The target is a tyrosine specific protein phosphatases domain-containing protein from Candidatus Endolissoclinum faulkneri.

Target sequence: MLVDHGFLRILFFNKRRVDGDLWRSAQPSPAHLQKIKAEGFKTILNLRGSRNDATYILERAACTELKLNLVDFRIRSRSASNKLTMLASIDIWKTLEYPVLMHCKSGSDRTGFMATMYLWQHKKVPLRQAMNHLSLRYGHVKQAKTGVIDFFYEQYLQAEKESGIGFRKWVETIYDRDAMDAAFKQKSRANILINWILRRE

Starting nanobody (VHH), numbered sequentially along the chain: QVQLQESGGGLVQPGGSLRLSCAASGSISVINNAGWYRQAPGKQREPVAISLSGSITEYAEPVKGRFTISRDNAQNKVYLQMNSLKPEDTAVYYCWLEFSPGEAESWGQGTQVTVSS

Folding the sequences together gives this model.
């Protein structure tokens, strides 16, 4: 195989260590949750949020039976999240009982966004270094619609460069979800047009 | 379509309390994140409190310790208990709910809260 163990984890359960307190994965099955409990995990952070499908219902039931703390915190992956959601993503880490398994559907996009936030805001890792969790190594493709996640952090970095504004203040006073989505769509359309024009030349 | 209606606003003296209620109606399947915003005259709408679908809540710093968000998912209602009210809490308060499926969300029409001596 040309790729390391990370590629295999992306294809199956995509369980990866963020640090000693936080792990990231694709959505767990009840069998995965049994192993997670046996490994001493306390909390399951579900970034898909509450749903009425079988997968969520089984996850909730398994967490209840196993006495795992299930925290449902919906994060958007293909559009920008609401300002309240973004503010909560800064602060949620101090409310959790560790170790935590954090998951979304595939373990690539929303877990990458939140792993970045955890490392940056909670563990004080520099943002650019924390953003390594938004990479192809974890199955994240920044050129897809999920690239709005990368765009969010880049927009803040630009604002910090221009004015020195702190992240919480930027979210509170500058961030606008609809403006973010519109700007991302405009950037994406311009890139497609430019690439198409350049290819014809 | 989901419609939201706030109630419980009004005029109150500093130090007083109010309980806002948000009733959701229409085709609702699952409520996810729920929250309250407020907008003072001439200012931008600002976040107040959020309830995740679990037991986790977060608050804006100016209201922390004074306001409590809660929810009744069986009745599709969200509440904001506001204690130790101050004149700077004067604003129109808006309920916000996010739903499954399809990343749907709704905003209420707002309820006025006025804190004055």
């Amino acid at each position: 195989m040309l790729v390391d163990h990370g590629f295999l984890r992306i294809l199956f359960f995509n369980k990866r260590r963020v640090d000693g307190d936080l792990w990231r994965s694709a959505q767990p099955s009840p069998a995965h949750l049994q192993k997670i409990k046996a490994e001493g995990f306390k909390t399951i952070l579900n970034l898909r949020g509450s749903r009425n499908d079988a997968t969520y219902i089984l996850e909730r039931a398994a967490c209840t039976e196993l006495k795992l703390n299930l925290v449902d915190f919906r994060i958007r992956s293909r559009s920008a999240s609401n300002k309240l959601t973004m503010l909560a993503s800064i602060d949620i880490w101090k409310t959790l009982e560790y170790p935590v398994l954090m998951h979304c559907k595939s373990g690539s996009d929303r877990t990458g966004f939140m792993a970045t936030m955890y490392l940056w805001q909670h563990k004080k890792v520099p943002l650019r270094q924390a953003m390594n969790h938004l990479s192809l190594r974890y199955g994240h493709v920044k050129q897809a619609k999920t690239g709005v996640i990368d765009f969010f952090y880049e927009q803040y970095l630009q604002a910090e460069k221009e004015s020195g504004i702190g992240f919480r203040k930027w979210v509170e006073t500058i961030y606008d979800r609809d403006a973010m989505d519109a700007a991302f769509k405009q950037k994406s359309r311009a890139n497609i047009l430019i690439n198409w024009i350049l290819r014809r030349e | 379509q989901v419609q939201l209606q706030e109630s419980g606003g009004g005029l109150v003296q500093p130090g007083g309390s109010l309980r806002l209620s948000c009733a959701a109606s229409g085709s609702i399947s699952v409520i996810n994140n729920a929250g309250w915003y407020r907008q003072a005259p001439g200012k931008q709408r600002e976040p107040v409190a959020i309830s995740l679908s679990g037991s986790i809540t977060e608050y804006a710093e100016p209201v922390k310790g004074r306001f409590t968000i809660s929810r009744d998912n069986a009745q599709n209602k969200v509440y904001l208990q506001m204690n130790s009210l101050k004149p700077e809490d004067t604003a129109v308060y808006y309920c916000w709910l996010e739903f499954s499926p399809g990343e749907a969300e709704s905003w209420g029409q707002g309820t006025q809260v006025t804190v004055s001596s």

All structures and outcomes below are computational predictions and have not been tested experimentally.

## Mutant 1: Gly102 to Asp

Gly102, in CDR3 of the starting nanobody, only grazes target Arg74. Replacing it with Asp is predicted to be helpful, and this mutant becomes the reference, the design on which further replacements are made and judged. Asp102 has the same marginal contact, so no new bond explains the gain. A negative charge near the arginine may offer some longer-range attraction.

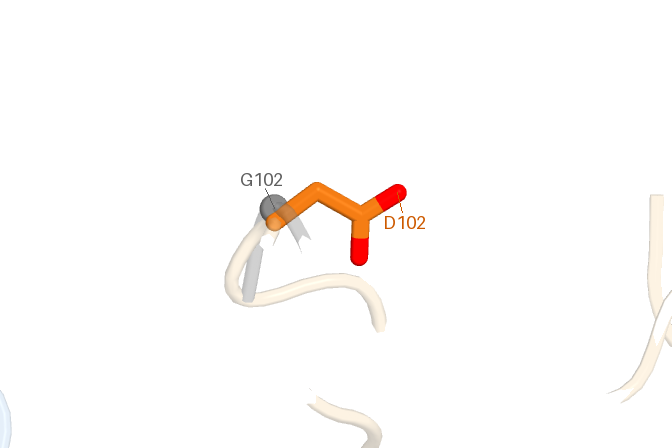
Gly102 to Asp, with the old residue in gray and the new in orange; target residues, blue in close-ups, are too distant to be drawn here. These views use one predicted model apiece and draw its polar contacts as dashes; a bond that most other predictions lack is treated as absent in the text.

## Mutant 2: Asn32 to Gly

Asn32 in CDR1 lies against target Gly49, Ser50 and Arg74 and hydrogen bonds to the Ser50 backbone. With Gly in its place, predicted affinity is far lower, and Asn is kept. Gly32 makes no lasting contact with the target. The replacement probably costs so much because it removes a side chain spanning two target loops, and it may also loosen CDR1.

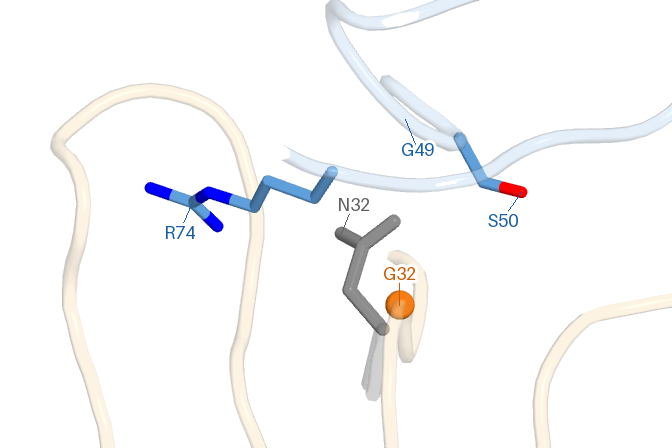
Asn32 to Gly, with target Gly49, Ser50 and Arg74.

## Mutant 3: Ile50 to Ser

Ile50 in CDR2 rests on Leu84 and Ala88 of a target helix. The Ser mutant ranks far worse than the reference and is set aside. Ser50 reaches only Leu84, and although binder Ile56 gains contact with target Ile92, binder Asn33 loses its hydrogen bond to the target Arg74 backbone. A small polar side chain likely covers this hydrophobic helix face poorly.

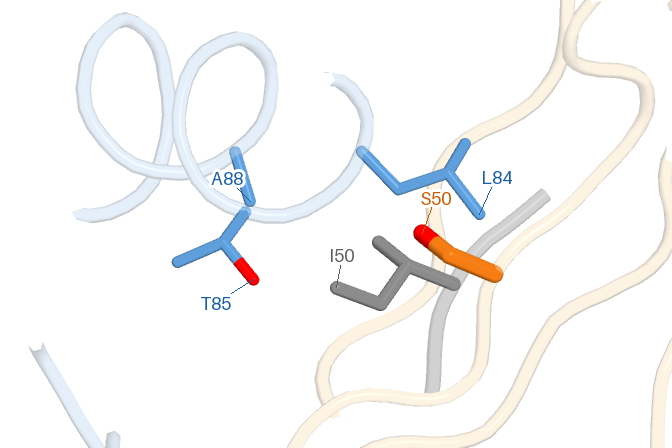
Ile50 to Ser, with target Leu84, Thr85 and Ala88.

## Mutant 4: Ser100 to Glu

Ser100 in CDR3 hydrogen bonds to the backbone of target Ser50. Changing it to Glu leaves the modelled interaction about as strong as before, and the reference stands. Glu100 gives up that bond, leans on target Arg51 and forms salt bridges with Arg51 and Arg74. These may only repay the lost bond and the cost of partly desolvating a charge.

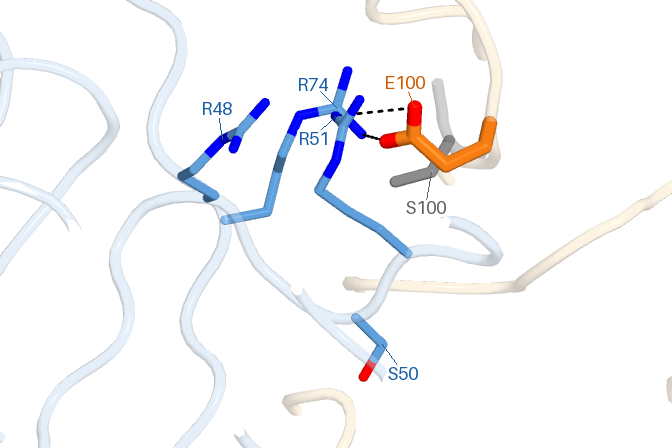
Ser100 to Glu, with target Arg48, Ser50, Arg51 and Arg74.

## Mutant 5: Glu58 to Phe

Glu58 in CDR2 touches target Ala88 and sits near Asp91, which is also negatively charged. With Phe here, predicted affinity is higher, and the mutant, carrying Phe58 and Asp102, becomes the reference. The ring lies along the target helix against Ala88, Asp91, Ile92 and Thr95, while binder Glu98 gains a salt bridge to target Arg74. Relief of charge repulsion and broader nonpolar contact probably both contribute, though this mutant cannot separate them.

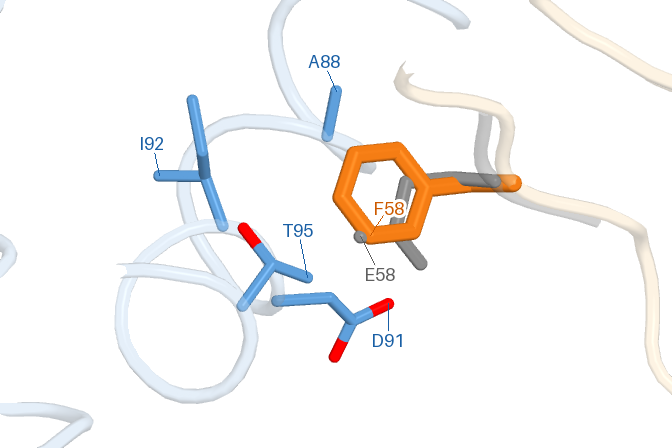
Glu58 to Phe, with target Ala88, Asp91, Ile92 and Thr95.

## Mutant 6: Val30 to Ile

Val30 in CDR1 sits against the target loop of Ser50, Arg51 and Asn52. Its replacement by Ile is predicted to be harmless but brings no advantage, so Val stays. Ile30 meets the same residues, and binder Glu98 adds contact with target Arg74. The extra carbon apparently finds little more surface to cover.

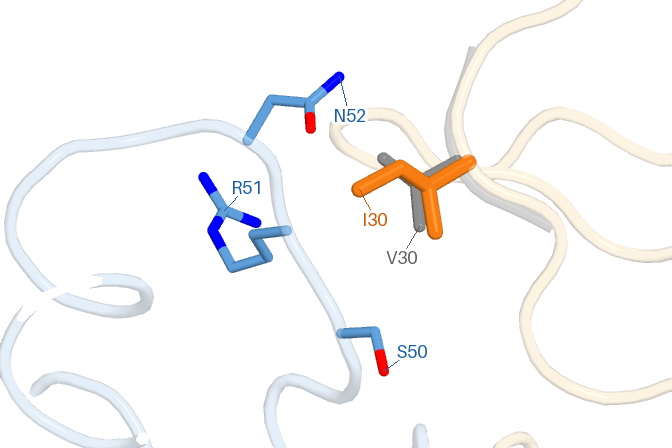
Val30 to Ile, with target Ser50, Arg51 and Asn52.

## Mutant 7: Asn33 to Gln

Asn33 in CDR1 contacts target Phe73 and hydrogen bonds to Thr85 and the Arg74 backbone. The Gln mutant ranks about level with the reference and is not adopted. Gln33 preserves all these interactions and also rests against Arg74, suggesting that the site can accommodate a longer side chain that still presents an amide.

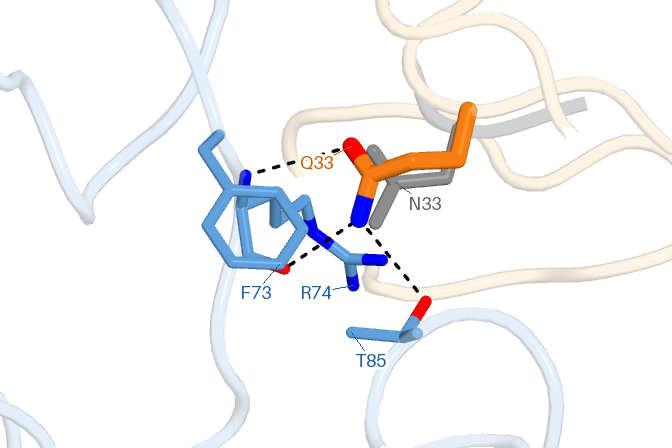
Asn33 to Gln, with target Phe73, Arg74 and Thr85.

## Mutant 8: Glu105 to Ile

Glu105 in CDR3 forms salt bridges with target Arg76 and Arg177. When it becomes Ile, the modelled interaction gets weaker, so Glu is retained. Ile105 merely brushes target Arg76, Asn82 and Arg177. Hydrogen bonds from the binder's Asp102 backbone to target Arg74 and from binder Glu103 to target Ser79 also disappear. The likely cause is the loss of charge pairing, which may also help position the neighboring stretch of CDR3.

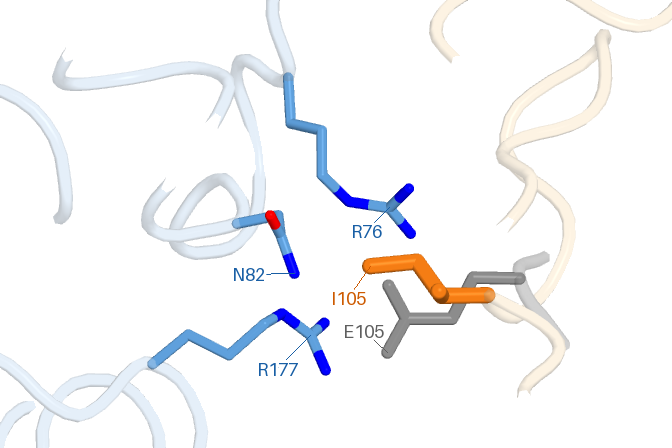
Glu105 to Ile, with target Arg76, Asn82 and Arg177.

## Mutant 9: Glu103 to Asp

Glu103 in CDR3 lies against target Arg76, hydrogen bonds to it through the binder backbone, and also bonds to target Ser79. Shortening it to Asp leaves predicted affinity essentially unchanged, and the reference stays. Asp103 keeps the Arg76 interactions but trades the Ser79 bond for a salt bridge to target Arg74. That arginine gains a bond to the backbone of binder Pro101 and loses its bridge to binder Glu98, so the exchanges seem to cancel.

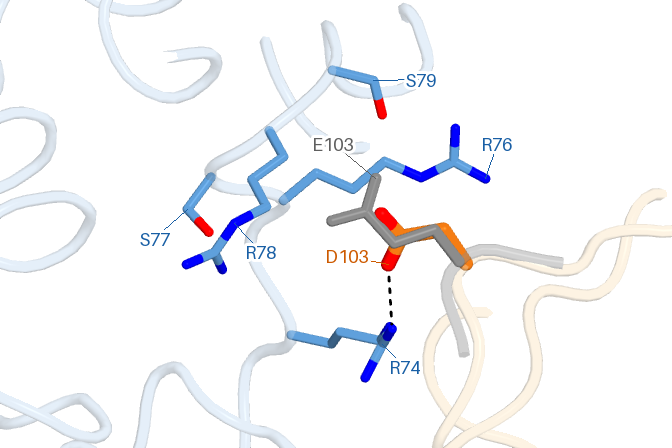
Glu103 to Asp, with target Arg74, Arg76, Ser77, Arg78 and Ser79.

## Mutant 10: Val30 to Thr

Binder Val30, which contacts target Ser50, Arg51 and Asn52, is replaced by the similarly shaped but polar Thr. The ranking hardly moves, and Val is kept. Thr30 touches Ser50 and Arg51 but not Asn52, and binder Ser53 loses its hydrogen bond to Ser50. Together with the Ile result, this suggests a position tolerant of different beta-branched side chains.

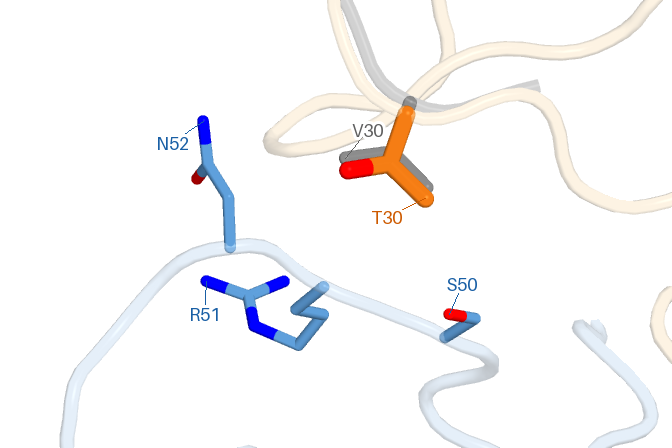
Val30 to Thr, with target Ser50, Arg51 and Asn52.

## Mutant 11: Asn33 to Ser

Ser replaces binder Asn33, which touches target Phe73 and bonds to Thr85 and the Arg74 backbone. The change is predicted to be harmful and is not carried forward. Ser33 has no stable target contact, and binder Glu98 loses its salt bridge to target Arg76. New contacts elsewhere, including a bond from binder Tyr37 to the target Lys83 backbone, do not compensate. Ser is probably too short to reach the partners available to Asn and Gln.

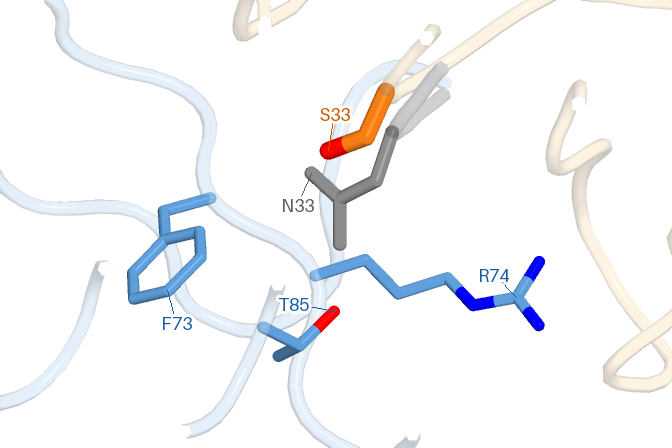
Asn33 to Ser, with target Phe73, Arg74 and Thr85.

## Mutant 12: Phe58 to Trp

Binder Phe58 covers target Ala88, Asp91, Ile92 and Thr95. Enlarging it to Trp lowers predicted affinity, so Phe remains. Trp58 keeps Ala88 and Asp91, even hydrogen bonding to the latter, but leaves Ile92 and Thr95 for Leu84 and Leu87. Binder Leu52 picks up Ile92, yet binder Ile50 loses Ala88, Asn33 loses target Phe73, and Ser53 loses its bond to the target Asp72 backbone. The bulkier ring appears to sit differently on the helix and disturb the surrounding fit.

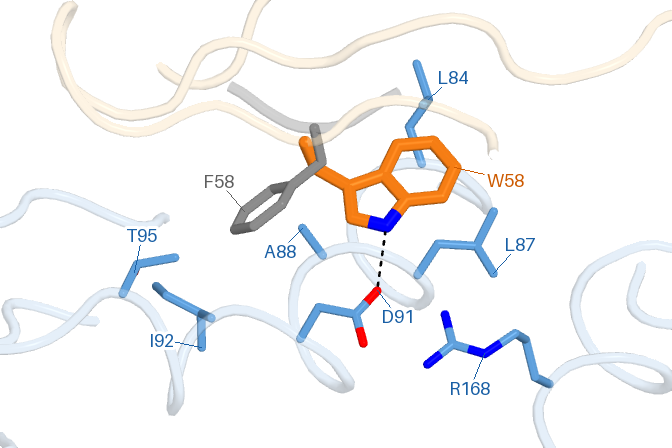
Phe58 to Trp, with target Leu84, Leu87, Ala88, Asp91, Ile92, Thr95 and Arg168.

## Mutant 13: Phe99 to Gln

Phe99 in CDR3 makes only glancing contact with target Arg74. Gln at this position is predicted to be harmless, without displacing the reference. Its contact with Arg74 is just as faint, so neither side chain seems to contribute much to the interface.

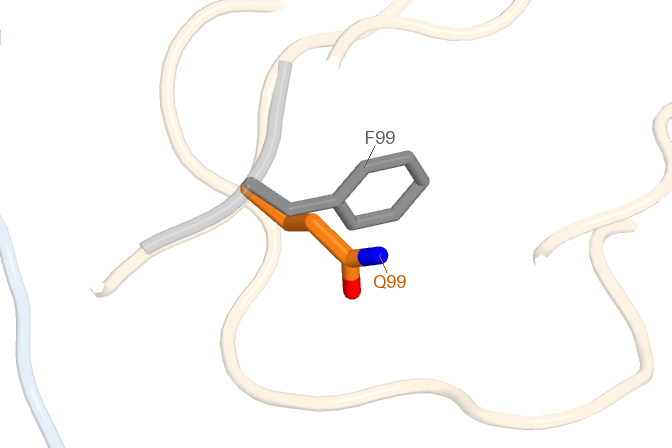
Phe99 to Gln, with no target residue near enough to be drawn.

## Mutant 14: Asn33 to Thr

Binder Asn33, the partner of target Phe73, Arg74 and Thr85, is changed to Thr. This mutant ranks worse, and the reference is unchanged. Thr33 holds no persistent contact with the target; binder Val30 also parts from target Arg51, and the binder's Asp102 backbone loses its bond to Arg74. As with Ser, a short hydroxyl side chain seems unable to stand in for the amide.

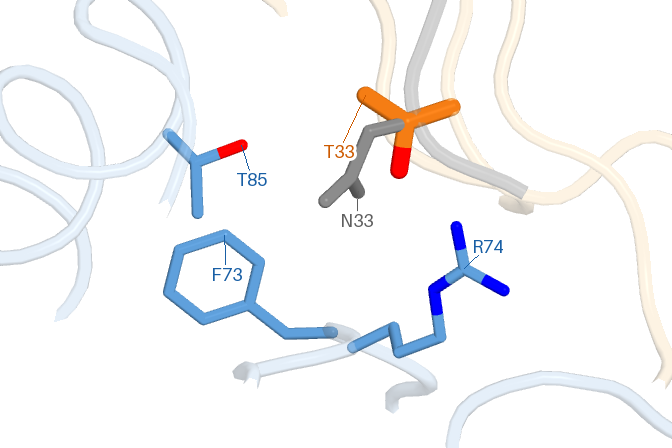
Asn33 to Thr, with target Phe73, Arg74 and Thr85.

## Mutant 15: Asn33 to Lys

Lys takes the place of binder Asn33, which lies by target Phe73 and bonds to Thr85 and the Arg74 backbone. The modelled interaction gets much weaker, and Asn stays. Lys33 touches Phe73 and Thr85 and keeps the backbone bond, but it lacks the Thr85 hydrogen bond and brings a positive charge close to Arg74. Binder Tyr37 also separates from target Asn82, and binder Val30 from target Arg51. Since Lys has ample reach, charge repulsion and the disturbance of other contacts are the likely causes.

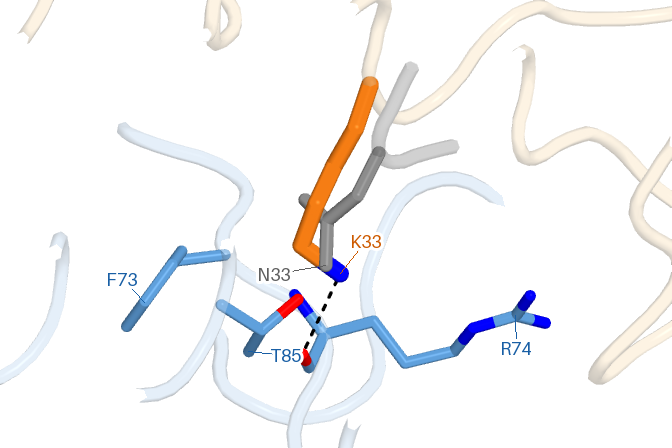
Asn33 to Lys, with target Phe73, Arg74 and Thr85.

## Mutant 16: Leu52 to Ile

Leu52 in CDR2 leans on target Phe73. Predicted affinity is about the same with Ile, and Leu is retained. Ile52 still meets Phe73, while binder Ser53 gains contact with target Val71 and loses its bond to Ser50, and binder Glu98 loses its bridge to target Arg74. Either aliphatic isomer seems adequate beside the aromatic ring.

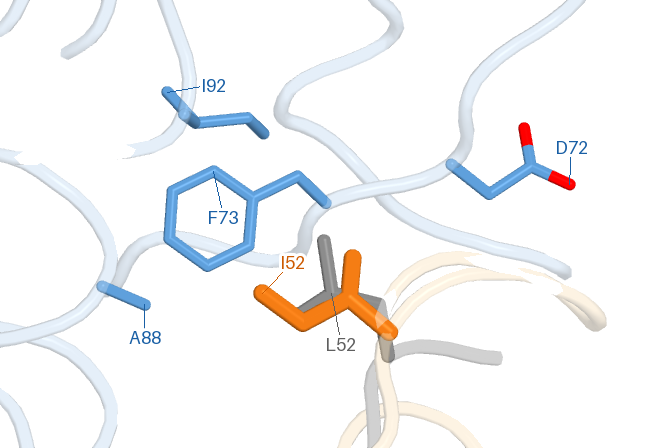
Leu52 to Ile, with target Asp72, Phe73, Ala88 and Ile92.

## Mutant 17: Pro101 to Asp

Pro101 in CDR3 only skims target Arg51 and Arg74. The Asp mutant ranks alongside the reference and is not taken forward. The Asp101 backbone bonds to Arg74, but the equivalent bond from binder Asp102 is lost, as are those from binder Ser53 and Ser100 to the target backbone. The added carboxylate forms no salt bridge, and any general attraction may be offset by these losses.

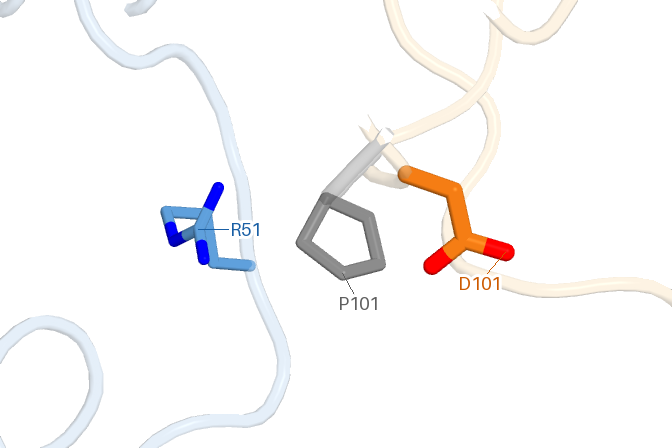
Pro101 to Asp, with target Arg51.

## Mutant 18: Ser100 to Gly

Binder Ser100, which bonds to the target Ser50 backbone, is reduced to Gly. The replacement is predicted to be neutral, and the reference stands. The Gly100 backbone bonds to target Arg74, which in turn loses its links to binder Glu98 and Asp102. With Ser, Glu and Gly ranking alike, this part of CDR3 appears to have several comparable ways of meeting the target.

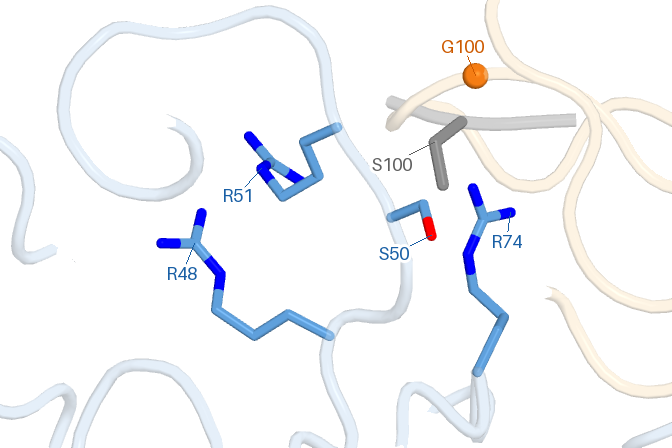
Ser100 to Gly, with target Arg48, Ser50, Arg51 and Arg74.

## Final design

The best design is mutant 5, which combines Gly102 to Asp with Glu58 to Phe. It ranks far better than the starting nanobody, and its interface is predicted with confidence.

Final sequence: QVQLQESGGGLVQPGGSLRLSCAASGSISVINNAGWYRQAPGKQREPVAISLSGSITFYAEPVKGRFTISRDNAQNKVYLQMNSLKPEDTAVYYCWLEFSPDEAESWGQGTQVTVSS

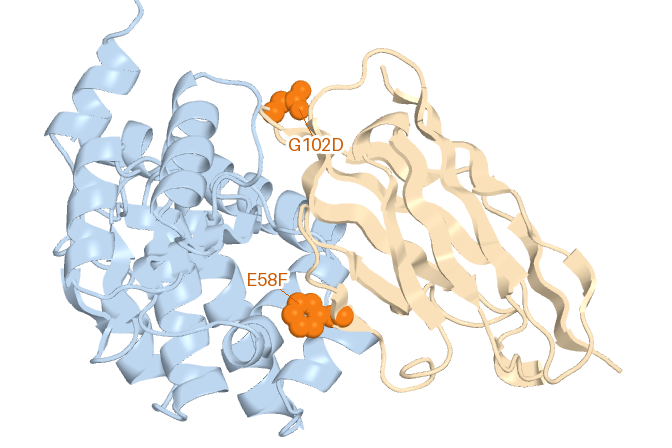
The whole final complex, with the target in pale blue, the binder in pale orange and the side chains that differ from the start, Phe58 and Asp102, as orange spheres.

## What the predictions favor

Against the target's helical surface from Leu84 to Thr95, the predictions favor nonpolar side chains of fitting size. Binder position 50 does far better with Ile than Ser, and position 58 does better with Phe than with acidic Glu or bulkier Trp. Binder Tyr37, Pro47 and Trp96 also gather around target Leu84, although their importance is untested.

In CDR1, the favored residues are amides that hydrogen bond to the target backbone: Asn at 32, and Asn or Gln at 33, where the side chain also reaches target Thr85. In CDR3, acidic residues suit target Arg74, Arg76 and Arg177. Binder Glu105 is preferred to Ile and Asp102 to Gly, and Glu98 supplies further salt bridges. Extra acids at 100 or 101 bring no predicted gain, and binder positions 30, 52, 99 and 103 tolerate the replacements tried.

The changes to avoid are those that strip the side chain from binder position 32, put a short hydroxyl side chain at 33 or 50, enlarge Phe58 to Trp, or make 105 nonpolar. The predictions also disfavor like charges facing each other, whether an acid at 58 beside target Asp91 or, especially, Lys at 33 beside target Arg74.